# Substitutions in a nanobody against a CBS domain-containing protein

The target was a CBS domain-containing protein from Pseudomonadota.

Target sequence: MLRSMLVKDYMIGDQLAFTPATNLLKAVHKLLEHRLSGAPVVDENARLIGFLSEKDCLKAALDASYFRSEEGLVRDFMSTDVVAVSTDATLIDAIQIFVSSSFSRLPVVEGARLVGQISRHDILKGLERLR

Starting nanobody: QVQLVETGGGLVQAGGSLRLSCAASGNHLHLFTMGWYRQAPGKQRELVAAINLIGRPNYADSVQGRFTISRDNAKNAVYLQMNSLTPEDTAVYFCNAELPGSLFYSGEEYYWGQGTQVTVSS

Co-folded model of the target and the binder:
């Protein structure tokens, strides 16, 4: 039953994450290398404190002083207004979030601690396995 | 950060109608359950109607069939159409945004408006 299927059972536990002190240009390189539209930003305790998107990086490009500086940091451009899914959320909860938004994937947290990610693809794979 | 402002309250005769509006501002509003609560003098605040992120409404038994909640995510607005009003509907009505338990958000889990007075005369 979909109501008993949990996000933690379908999430991916290994993911790219940055720290606020990560160099911005290095972060851009990592996003391109991994073909990702963004990645979470965590503190020293693995707590989710931000998200750096391709859009954030493009905004930095408009600010030529930061984009040309090798000293630009993820914290200077990251969003601190972040949404994530709880490990205890059901797969139905995640489906509702994805249908109601433009998100293709979201960080997964236990409390505030980043523990993985879940995507529309991960959900569809899980649903296909039920057949 | 979510901010909520209610309008549309006022004085109306029994049997009449009112439409309440809640103007919402802030990020990720489309993910919140939006709702209306009311509080009459000397009573506890009670849920009137709520509408979740996929547009599914839920109503208190006392207003079922008379009130209709709706949301317009393009305008960041929530509405409560109140028909067939009775004096028992007299209360301050509050707009509310509540984060679903399935989500983490770095902002607040609950937001409340200031309230708008609805008075139904007999």
């Amino acid at each position: 039953m979909l109501r008993s299927m949990l996000v933690k059972d379908y999430m991916i536990g290994d993911q790219l994450a940055f720290t606020p002190a990560t160099n911005l240009l290095k972060a851009v390189h990592k996003l391109l290398e991994h073909r990702l539209s963004g990645a979470p930003v965590v503190d020293e305790n693995a707590r989710l404190i931000g998200f750096l998107s391709e859009k954030d990086c493009l905004k930095a490009a408009l600010d030529a002083s930061y984009f040309r500086s090798e000293e630009g940091l993820v914290r200077d451009f990251m969003s601190t207004d972040v949404v994530a899914v709880s490990t205890d959320a059901t797969l139905i909860d995640a489906i509702q979030i994805f249908v109601s938004s433009s998100f293709s994937r979201l960080p997964v947290v236990e409390g505030a601690r980043l523990v993985g990610q879940i995507s529309r693809h991960d959900i569809l794979k899980g649903l296909e396995r039920l057949r | 950060q979510v901010q909520l402002v209610e309008t549309g309250g006022g004085l109306v005769q029994a049997g009449g109608s009112l439409r309440l509006s809640c103007a919402a501002s802030g990020n990720h509003l489309h993910l919140f359950t939006m709702g209306w609560y009311r509080q009459a003098p000397g009573k506890q605040r009670e849920l009137v109607a709520a509408i979740n992120l996929i547009g599914r409404p839920n109503y208190a038994d006392s207003v079922q069939g008379r009130f209709t909640i709706s949301r317009d995510n393009a305008k960041n607005a929530v509405y409560l159409q109140m028909n067939s009003l009775t004096p028992e509907d007299t209360a301050v009505y509050f707009c509310n945004a509540e984060l679903p338990g399935s989500l983490f958000y770095s902002g607040e889990e609950y937001y409340w408006g200031q309230g708008t007075q609805v008075t139904v005369s007999s």

Numbering is sequential along each chain, not by an antibody scheme. All structures and binding effects are model predictions, and experiments might disagree.

The nanobody's CDR3 lay along a target strand and its preceding loop, with binder Ser102, Phe104 and Ser106 forming backbone hydrogen bonds to target Ser86, Ala84 and Val82. CDR1 reached target Asp81, Val83 and Ser101, while CDR2 rested on the helix bearing target Gln96, Ile97 and Ser100. Every substitution below was made in the binder, on the running best.

## Leu53Val + Ser106Gly

Carrying Leu53Val + Ser106Gly, the binder was predicted to attach far less firmly. Leu53 had covered target Gln96, Ile97 and Ser100, and the Ser106 hydroxyl had bonded to the backbone of target Thr80 and Val82. No reliable pose emerged, perhaps because valine has less reach and glycine no hydroxyl.

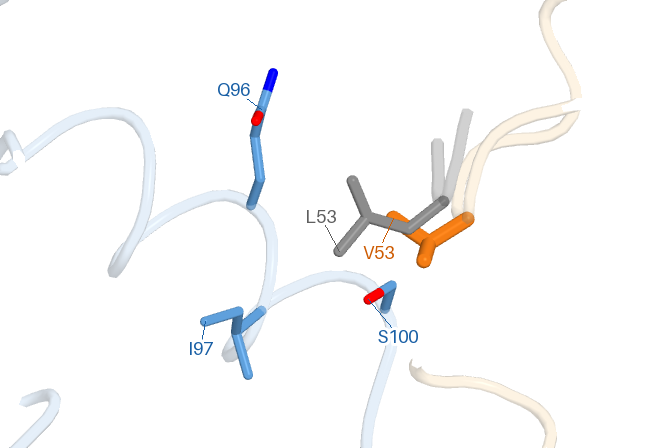
Leu53Val beside target Gln96, Ile97 and Ser100, with the old side chain gray, the new orange and target residues blue. The close-ups each come from a single predicted structure, whose polar contacts are dashed; the text goes by what most predictions agree on, which may be fewer bonds.

## Ser102Val + Ser106Tyr

The Ser102Val + Ser106Tyr mutant underperformed the running best in predicted binding, and its placement was uncertain. Ser102 had sat against target Asp93, and Ser106 against the target loop. Larger residues may have crowded either close approach.

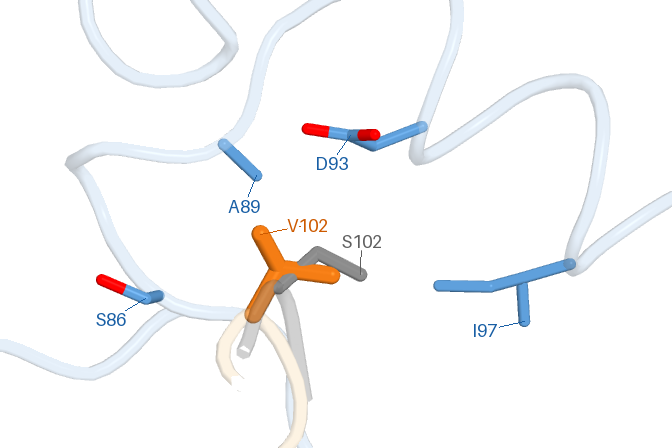
Ser102Val near target Ser86, Ala89, Asp93 and Ile97.

## Ile54Gly + Ser102Arg

The computed effect of Ile54Gly + Ser102Arg was strongly negative. Glycine removed the CDR2 side chain that had touched target Gln96. Arginine might have paired with target Asp93, but brought much more bulk than serine. Without a dependable pose, the cause remained open.

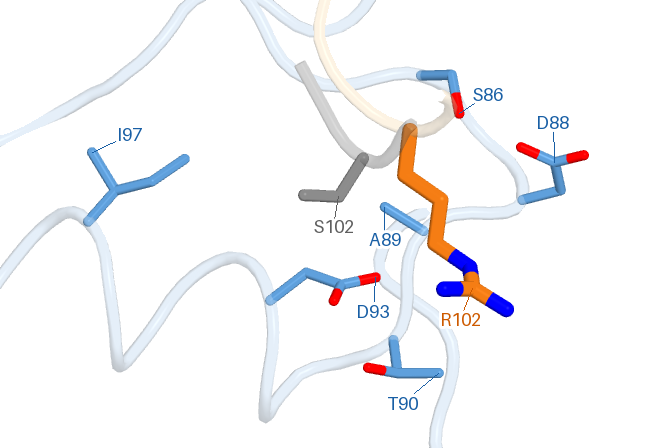
Ser102Arg near target Ser86, Asp88, Thr90 and Asp93.

## Gly101Ser + Ser106Phe

With Gly101Ser + Ser106Phe, modelled attachment was much weaker, and no convincing complex formed. Binder Gly101 had only grazed target Ser86. Phenylalanine could not supply the side-chain hydrogen bonds of Ser106, a plausible but unisolated cost.

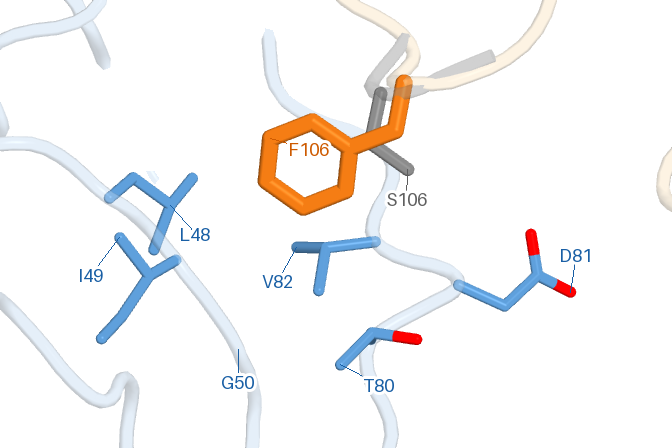
Ser106Phe near target Ile49, Thr80, Asp81 and Val82.

## Ile54Leu + Ser106His

The Ile54Leu + Ser106His mutant fell far behind the running best in predicted binding and lacked a settled pose. Leucine moved the branch point of the side chain facing target Gln96. Histidine can donate hydrogen bonds, but its ring may have been too large to approach the target backbone as serine had.

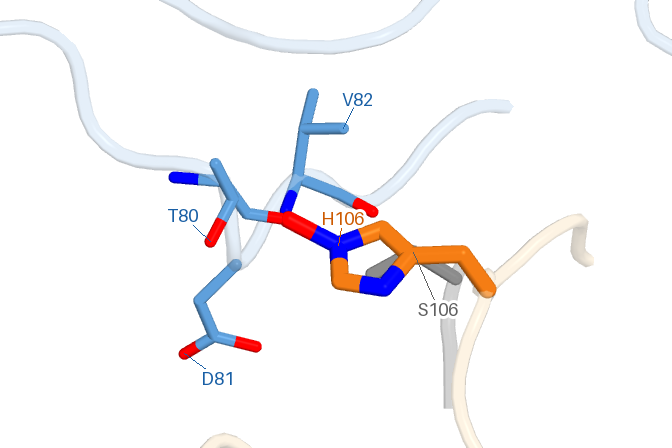
Ser106His beside target Thr80, Asp81 and Val82.

## His30Asn + Ile54Asn

His30Asn + Ile54Asn had a negative effect on computed binding. In CDR1, Asn30 traded histidine's contact with target Ser101 for a hydrogen bond to the backbone of target Ser100. Asn54 still touched target Gln96 and also bonded to Ser100, while binder Leu53 lost its contact with Gln96. The new bonds may not have repaid the lost packing and the cost of shedding water.

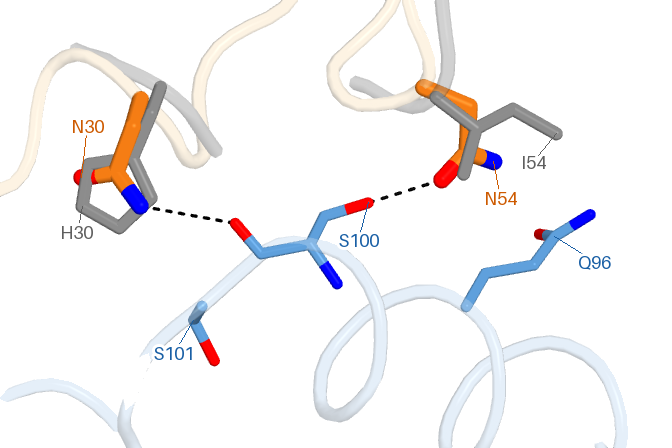
His30Asn and Ile54Asn beside target Gln96, Ser100 and Ser101.

## Leu31Trp + Ser102Val

Carrying Leu31Trp + Ser102Val, the binder was expected to hold far less firmly. Leu31 in CDR1 had rested on target Val83, and Ser102 on target Asp93. Both replacements added bulk at existing contacts, although no trustworthy pose was available to confirm crowding.

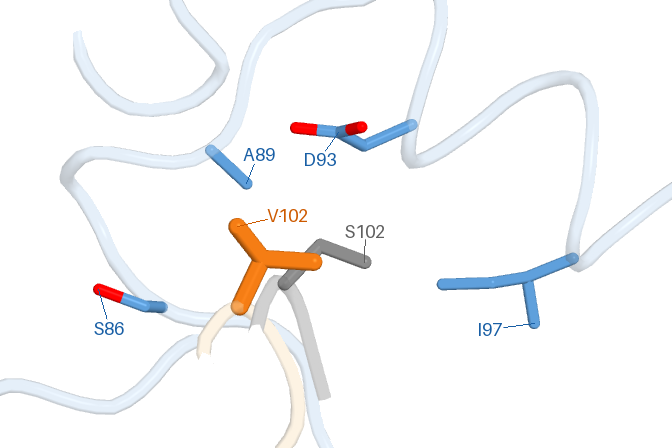
Ser102Val near target Ser86, Ala89, Asp93 and Ile97.

## Ser102Thr + Leu103Ala

The Ser102Thr + Leu103Ala mutant trailed the running best badly in modelled binding and could not be placed with confidence. Threonine kept the hydroxyl but added a branch near target Asp93. Alanine removed most of the hydrophobic side chain that had met target Ile97. Either could have mattered.

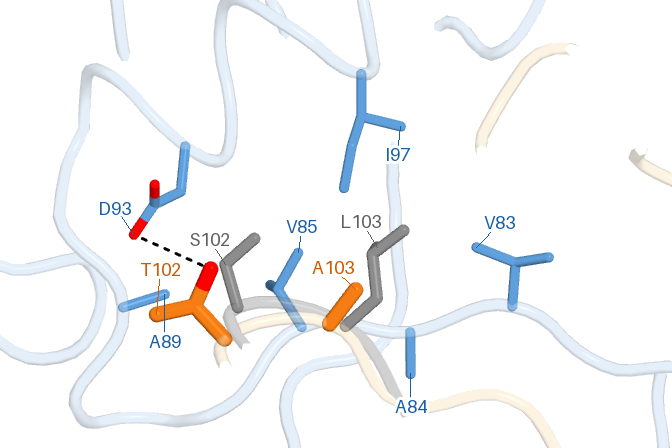
Ser102Thr and Leu103Ala near target Val85, Ala89, Asp93 and Ile97.

## His28Phe + His30Gln

The predicted effect of His28Phe + His30Gln was positive, and the mutant became the running best. His28 had touched target Val83 and bonded to the backbone of target Asp81. Phe28 gave up that bond but spread over target Asp81, Val82, Val83 and Phe103, suggesting that this largely hydrophobic patch suited a nonpolar ring. Gln30 only brushed target Ser100 and Ser101. Binder Leu103 gained contact with target Val85, and binder Tyr105 lost target Val83.

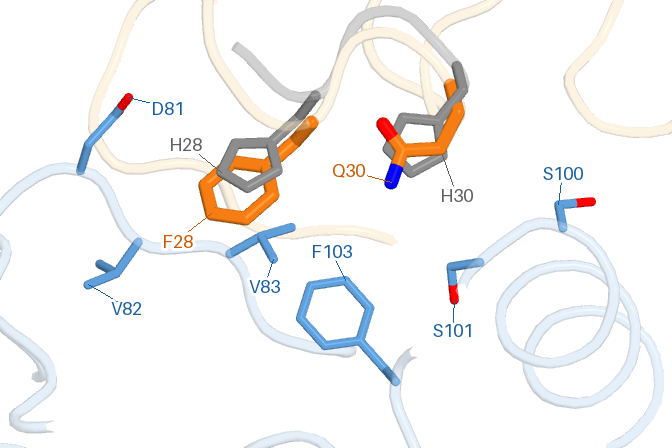
His28Phe and His30Gln near target Asp81, Val83, Ser101 and Phe103.

## Ser102Ala + Ser106Asn

With Ser102Ala + Ser106Asn, the binder was predicted to attach more firmly, and both were retained. Ala102 preserved the backbone bond to target Ser86 and the contact with target Asp93, so the hydroxyl appeared dispensable. Asn106 kept serine's bonds to target Thr80 and Val82 and added packing against Val82, possibly fitting the loop more snugly. Binder Leu103 lost its contact with target Val85.

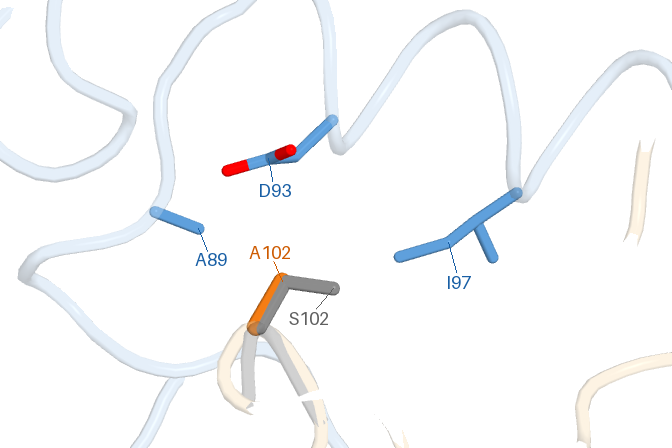
Ser102Ala near target Ala89, Asp93 and Ile97.

## Phe104Leu + Asn106Phe

The Phe104Leu + Asn106Phe mutant greatly underperformed the running best in computed binding, with no credible pose. Phe104 had nestled among target Leu48, Ala84, Val109 and Ala112, which leucine probably covered less fully. Phe106 removed the amide that had bonded to the target loop.

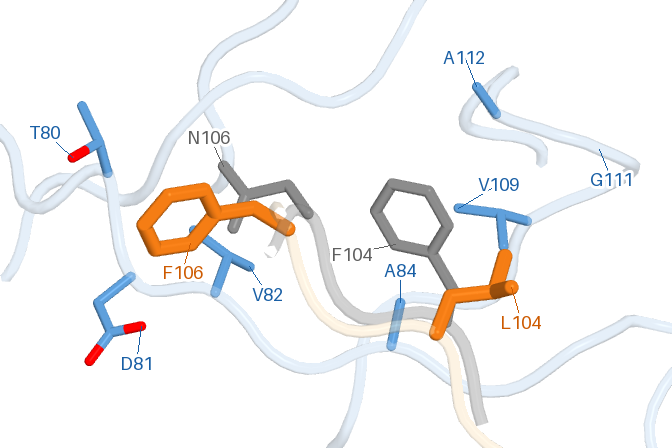
Phe104Leu and Asn106Phe near target Thr80, Val82, Ala84 and Val109.

## Leu31Ile + Leu53Thr + Phe104Ser + Tyr105Pro

Leu31Ile + Leu53Thr + Phe104Ser + Tyr105Pro had a large negative effect on predicted binding, leaving the pose unresolved. The first two altered leucines that both touched target Ile97. Ser104 withdrew the ring from its hydrophobic site, and Pro105 removed tyrosine's hydrogen bond to target Asp81 while constraining the backbone. Their contributions could not be separated.

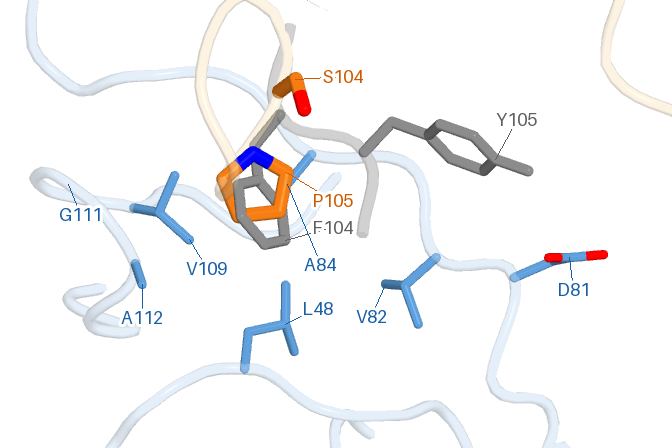
Phe104Ser and Tyr105Pro near target Leu48, Asp81, Ala84 and Val109.

## Phe28Leu + Asn106Arg

Carrying Phe28Leu + Asn106Arg, the binder attached much less firmly in the model. Leu28 still met target Val83 and Phe103 but no longer Asp81 or Val82. Arg106 lay against target Ile49 and Val82 with none of asparagine's hydrogen bonds, not even the one between backbones. Both losses plausibly contributed.

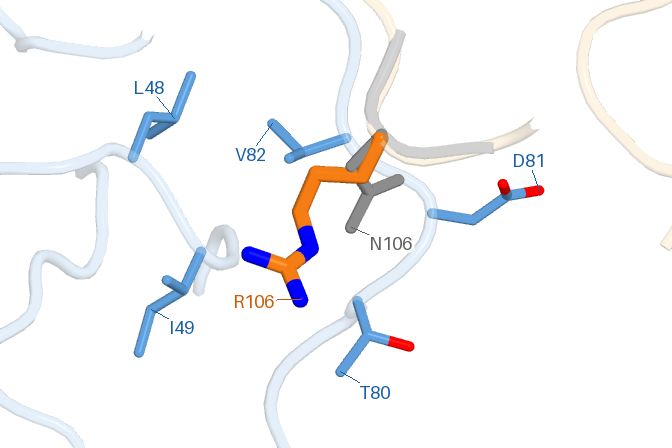
Asn106Arg near target Ile49, Thr80, Asp81 and Val82.

## Ile54Val + Gly107Lys

The Ile54Val + Gly107Lys mutant outperformed the running best in predicted binding and replaced it. Val54 maintained the contact with target Gln96. Gly107 in CDR3 had made no steady contact, whereas Lys107 leaned on target Asp81. A positive charge near that carboxylate may have helped, although no salt bridge appeared.

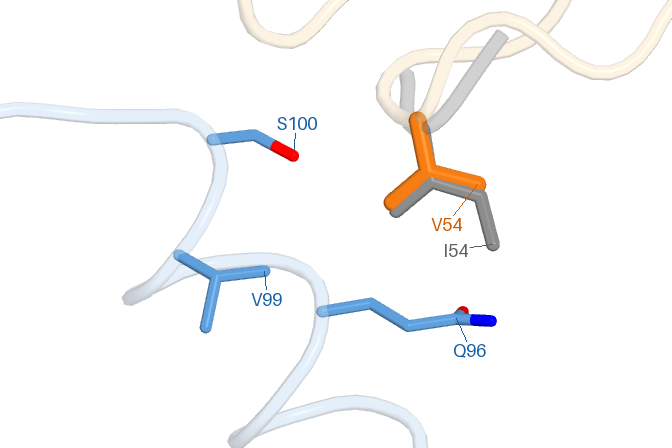
Ile54Val beside target Gln96, Val99 and Ser100.

## Gly101Pro + Tyr105Arg + Asn106Thr + Tyr110Asn

The modelled effect of Gly101Pro + Tyr105Arg + Asn106Thr + Tyr110Asn was positive, and all four were carried forward. Arg105 replaced tyrosine's hydrogen bond to target Asp81 with a salt bridge and touched target Val83. Thr106 kept the bonds to target Thr80 and Val82, and packed against target Ile49, whose backbone asparagine had by then bonded.

Pro101, like glycine, only skimmed target Ser86, but may have stiffened CDR3. Binder position 110 stayed off the interface, and Phe28 lost target Val82. The salt bridge was an attractive explanation, though no mutant isolated it.

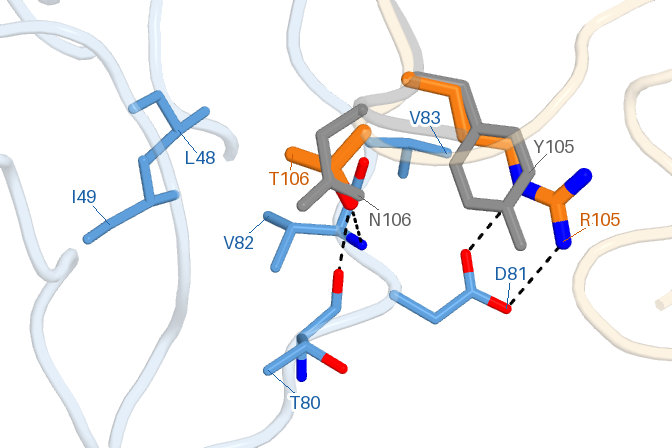
Tyr105Arg and Asn106Thr near target Ile49, Thr80, Asp81 and Val83.

## Phe28Asn + Ala102Leu + Arg105Ser + Thr106Lys

With Phe28Asn + Ala102Leu + Arg105Ser + Thr106Lys, predicted attachment was far weaker and no pose could be trusted. The mutant gave up the ring on target Val83, the salt bridge to target Asp81 and the hydroxyl bonded to the target loop. Leu102 also added bulk beside target Asp93.

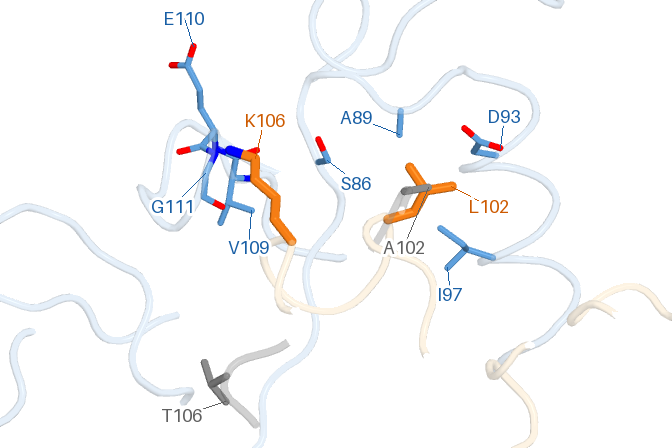
Ala102Leu and Thr106Lys, with the mutant laid onto the earlier design's pose, and target Ser86, Asp93, Ile97 and Val109.

## Gln30Glu + Lys107Gly

The Gln30Glu + Lys107Gly mutant fell short of the running best in computed binding. Glu30 made firmer contact with target Ser101 than glutamine had, but Gly107 only grazed target Asp81, where lysine had covered both it and Thr80. Binder Phe28 regained target Val82, while Thr106 lost target Ile49. The result was consistent with a useful lysine, though the new negative charge could also have hurt.

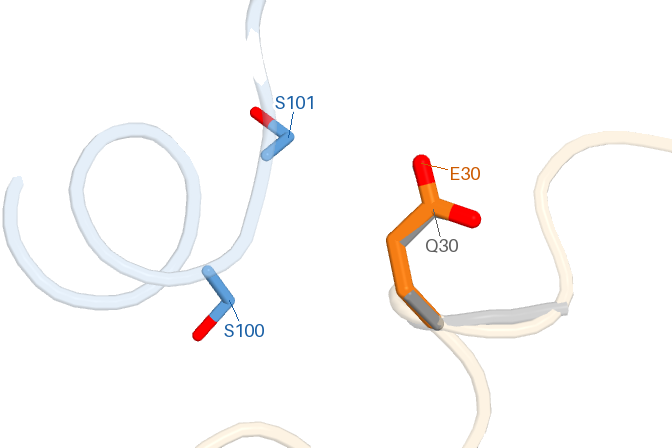
Gln30Glu beside target Ser100 and Ser101.

## Phe104Arg + Thr106Leu

Phe104Arg + Thr106Leu had a negative effect on predicted binding. Both positions kept their backbone bonds, but of the ring's four packing partners Arg104 retained only target Val109. Leu106 touched target Leu48, Ile49, Thr80 and Val82 without threonine's side-chain hydrogen bonds. Contact with target Val83 passed from binder Arg105 to Leu103. A charge in the hydrophobic site and a nonpolar group against exposed backbone were probably both poor matches.

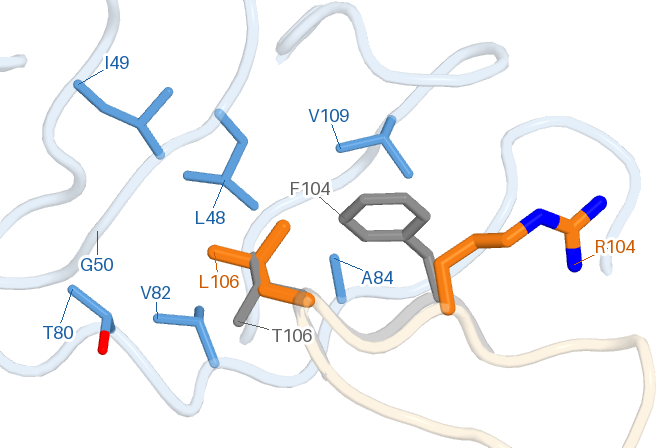
Phe104Arg and Thr106Leu near target Leu48, Thr80, Val82, Ala84 and Val109.

## What the target wants from a binder

The best design carried His28Phe + His30Gln + Ile54Val + Gly101Pro + Ser102Ala + Tyr105Arg + Ser106Thr + Gly107Lys + Tyr110Asn. It was predicted to bind far better than the start, with a confidently modelled interface.

Final nanobody: QVQLVETGGGLVQAGGSLRLSCAASGNFLQLFTMGWYRQAPGKQRELVAAINLVGRPNYADSVQGRFTISRDNAKNAVYLQMNSLTPEDTAVYFCNAELPPALFRTKEENYWGQGTQVTVSS

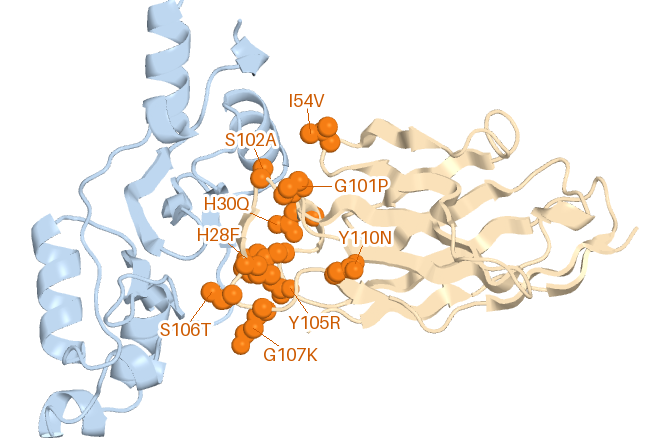
The final complex, with the target pale blue, the binder pale orange and side chains that differ from the start as orange spheres.

Although substitutions were never tested singly, the predictions favored a CDR3 paired by its backbone to target Val82, Ala84 and Ser86. Along it, they favored alanine or serine at binder position 102, leucine at 103 against target Val85 and Ile97, and phenylalanine at 104 among target Leu48, Ala84, Val109 and Ala112. Position 106 suited a compact hydrogen-bond donor such as threonine or asparagine, flanked by Arg105 and Lys107 near target Asp81.

Outside CDR3, the favored binder had Asn27 bonded to target Asp81, Phe28 over target Val83 and Phe103, and Leu53 and Val54 on the target helix. The predictions argued against anything larger than serine at binder position 102, against glycine or bulky residues at 106, and against replacing either phenylalanine.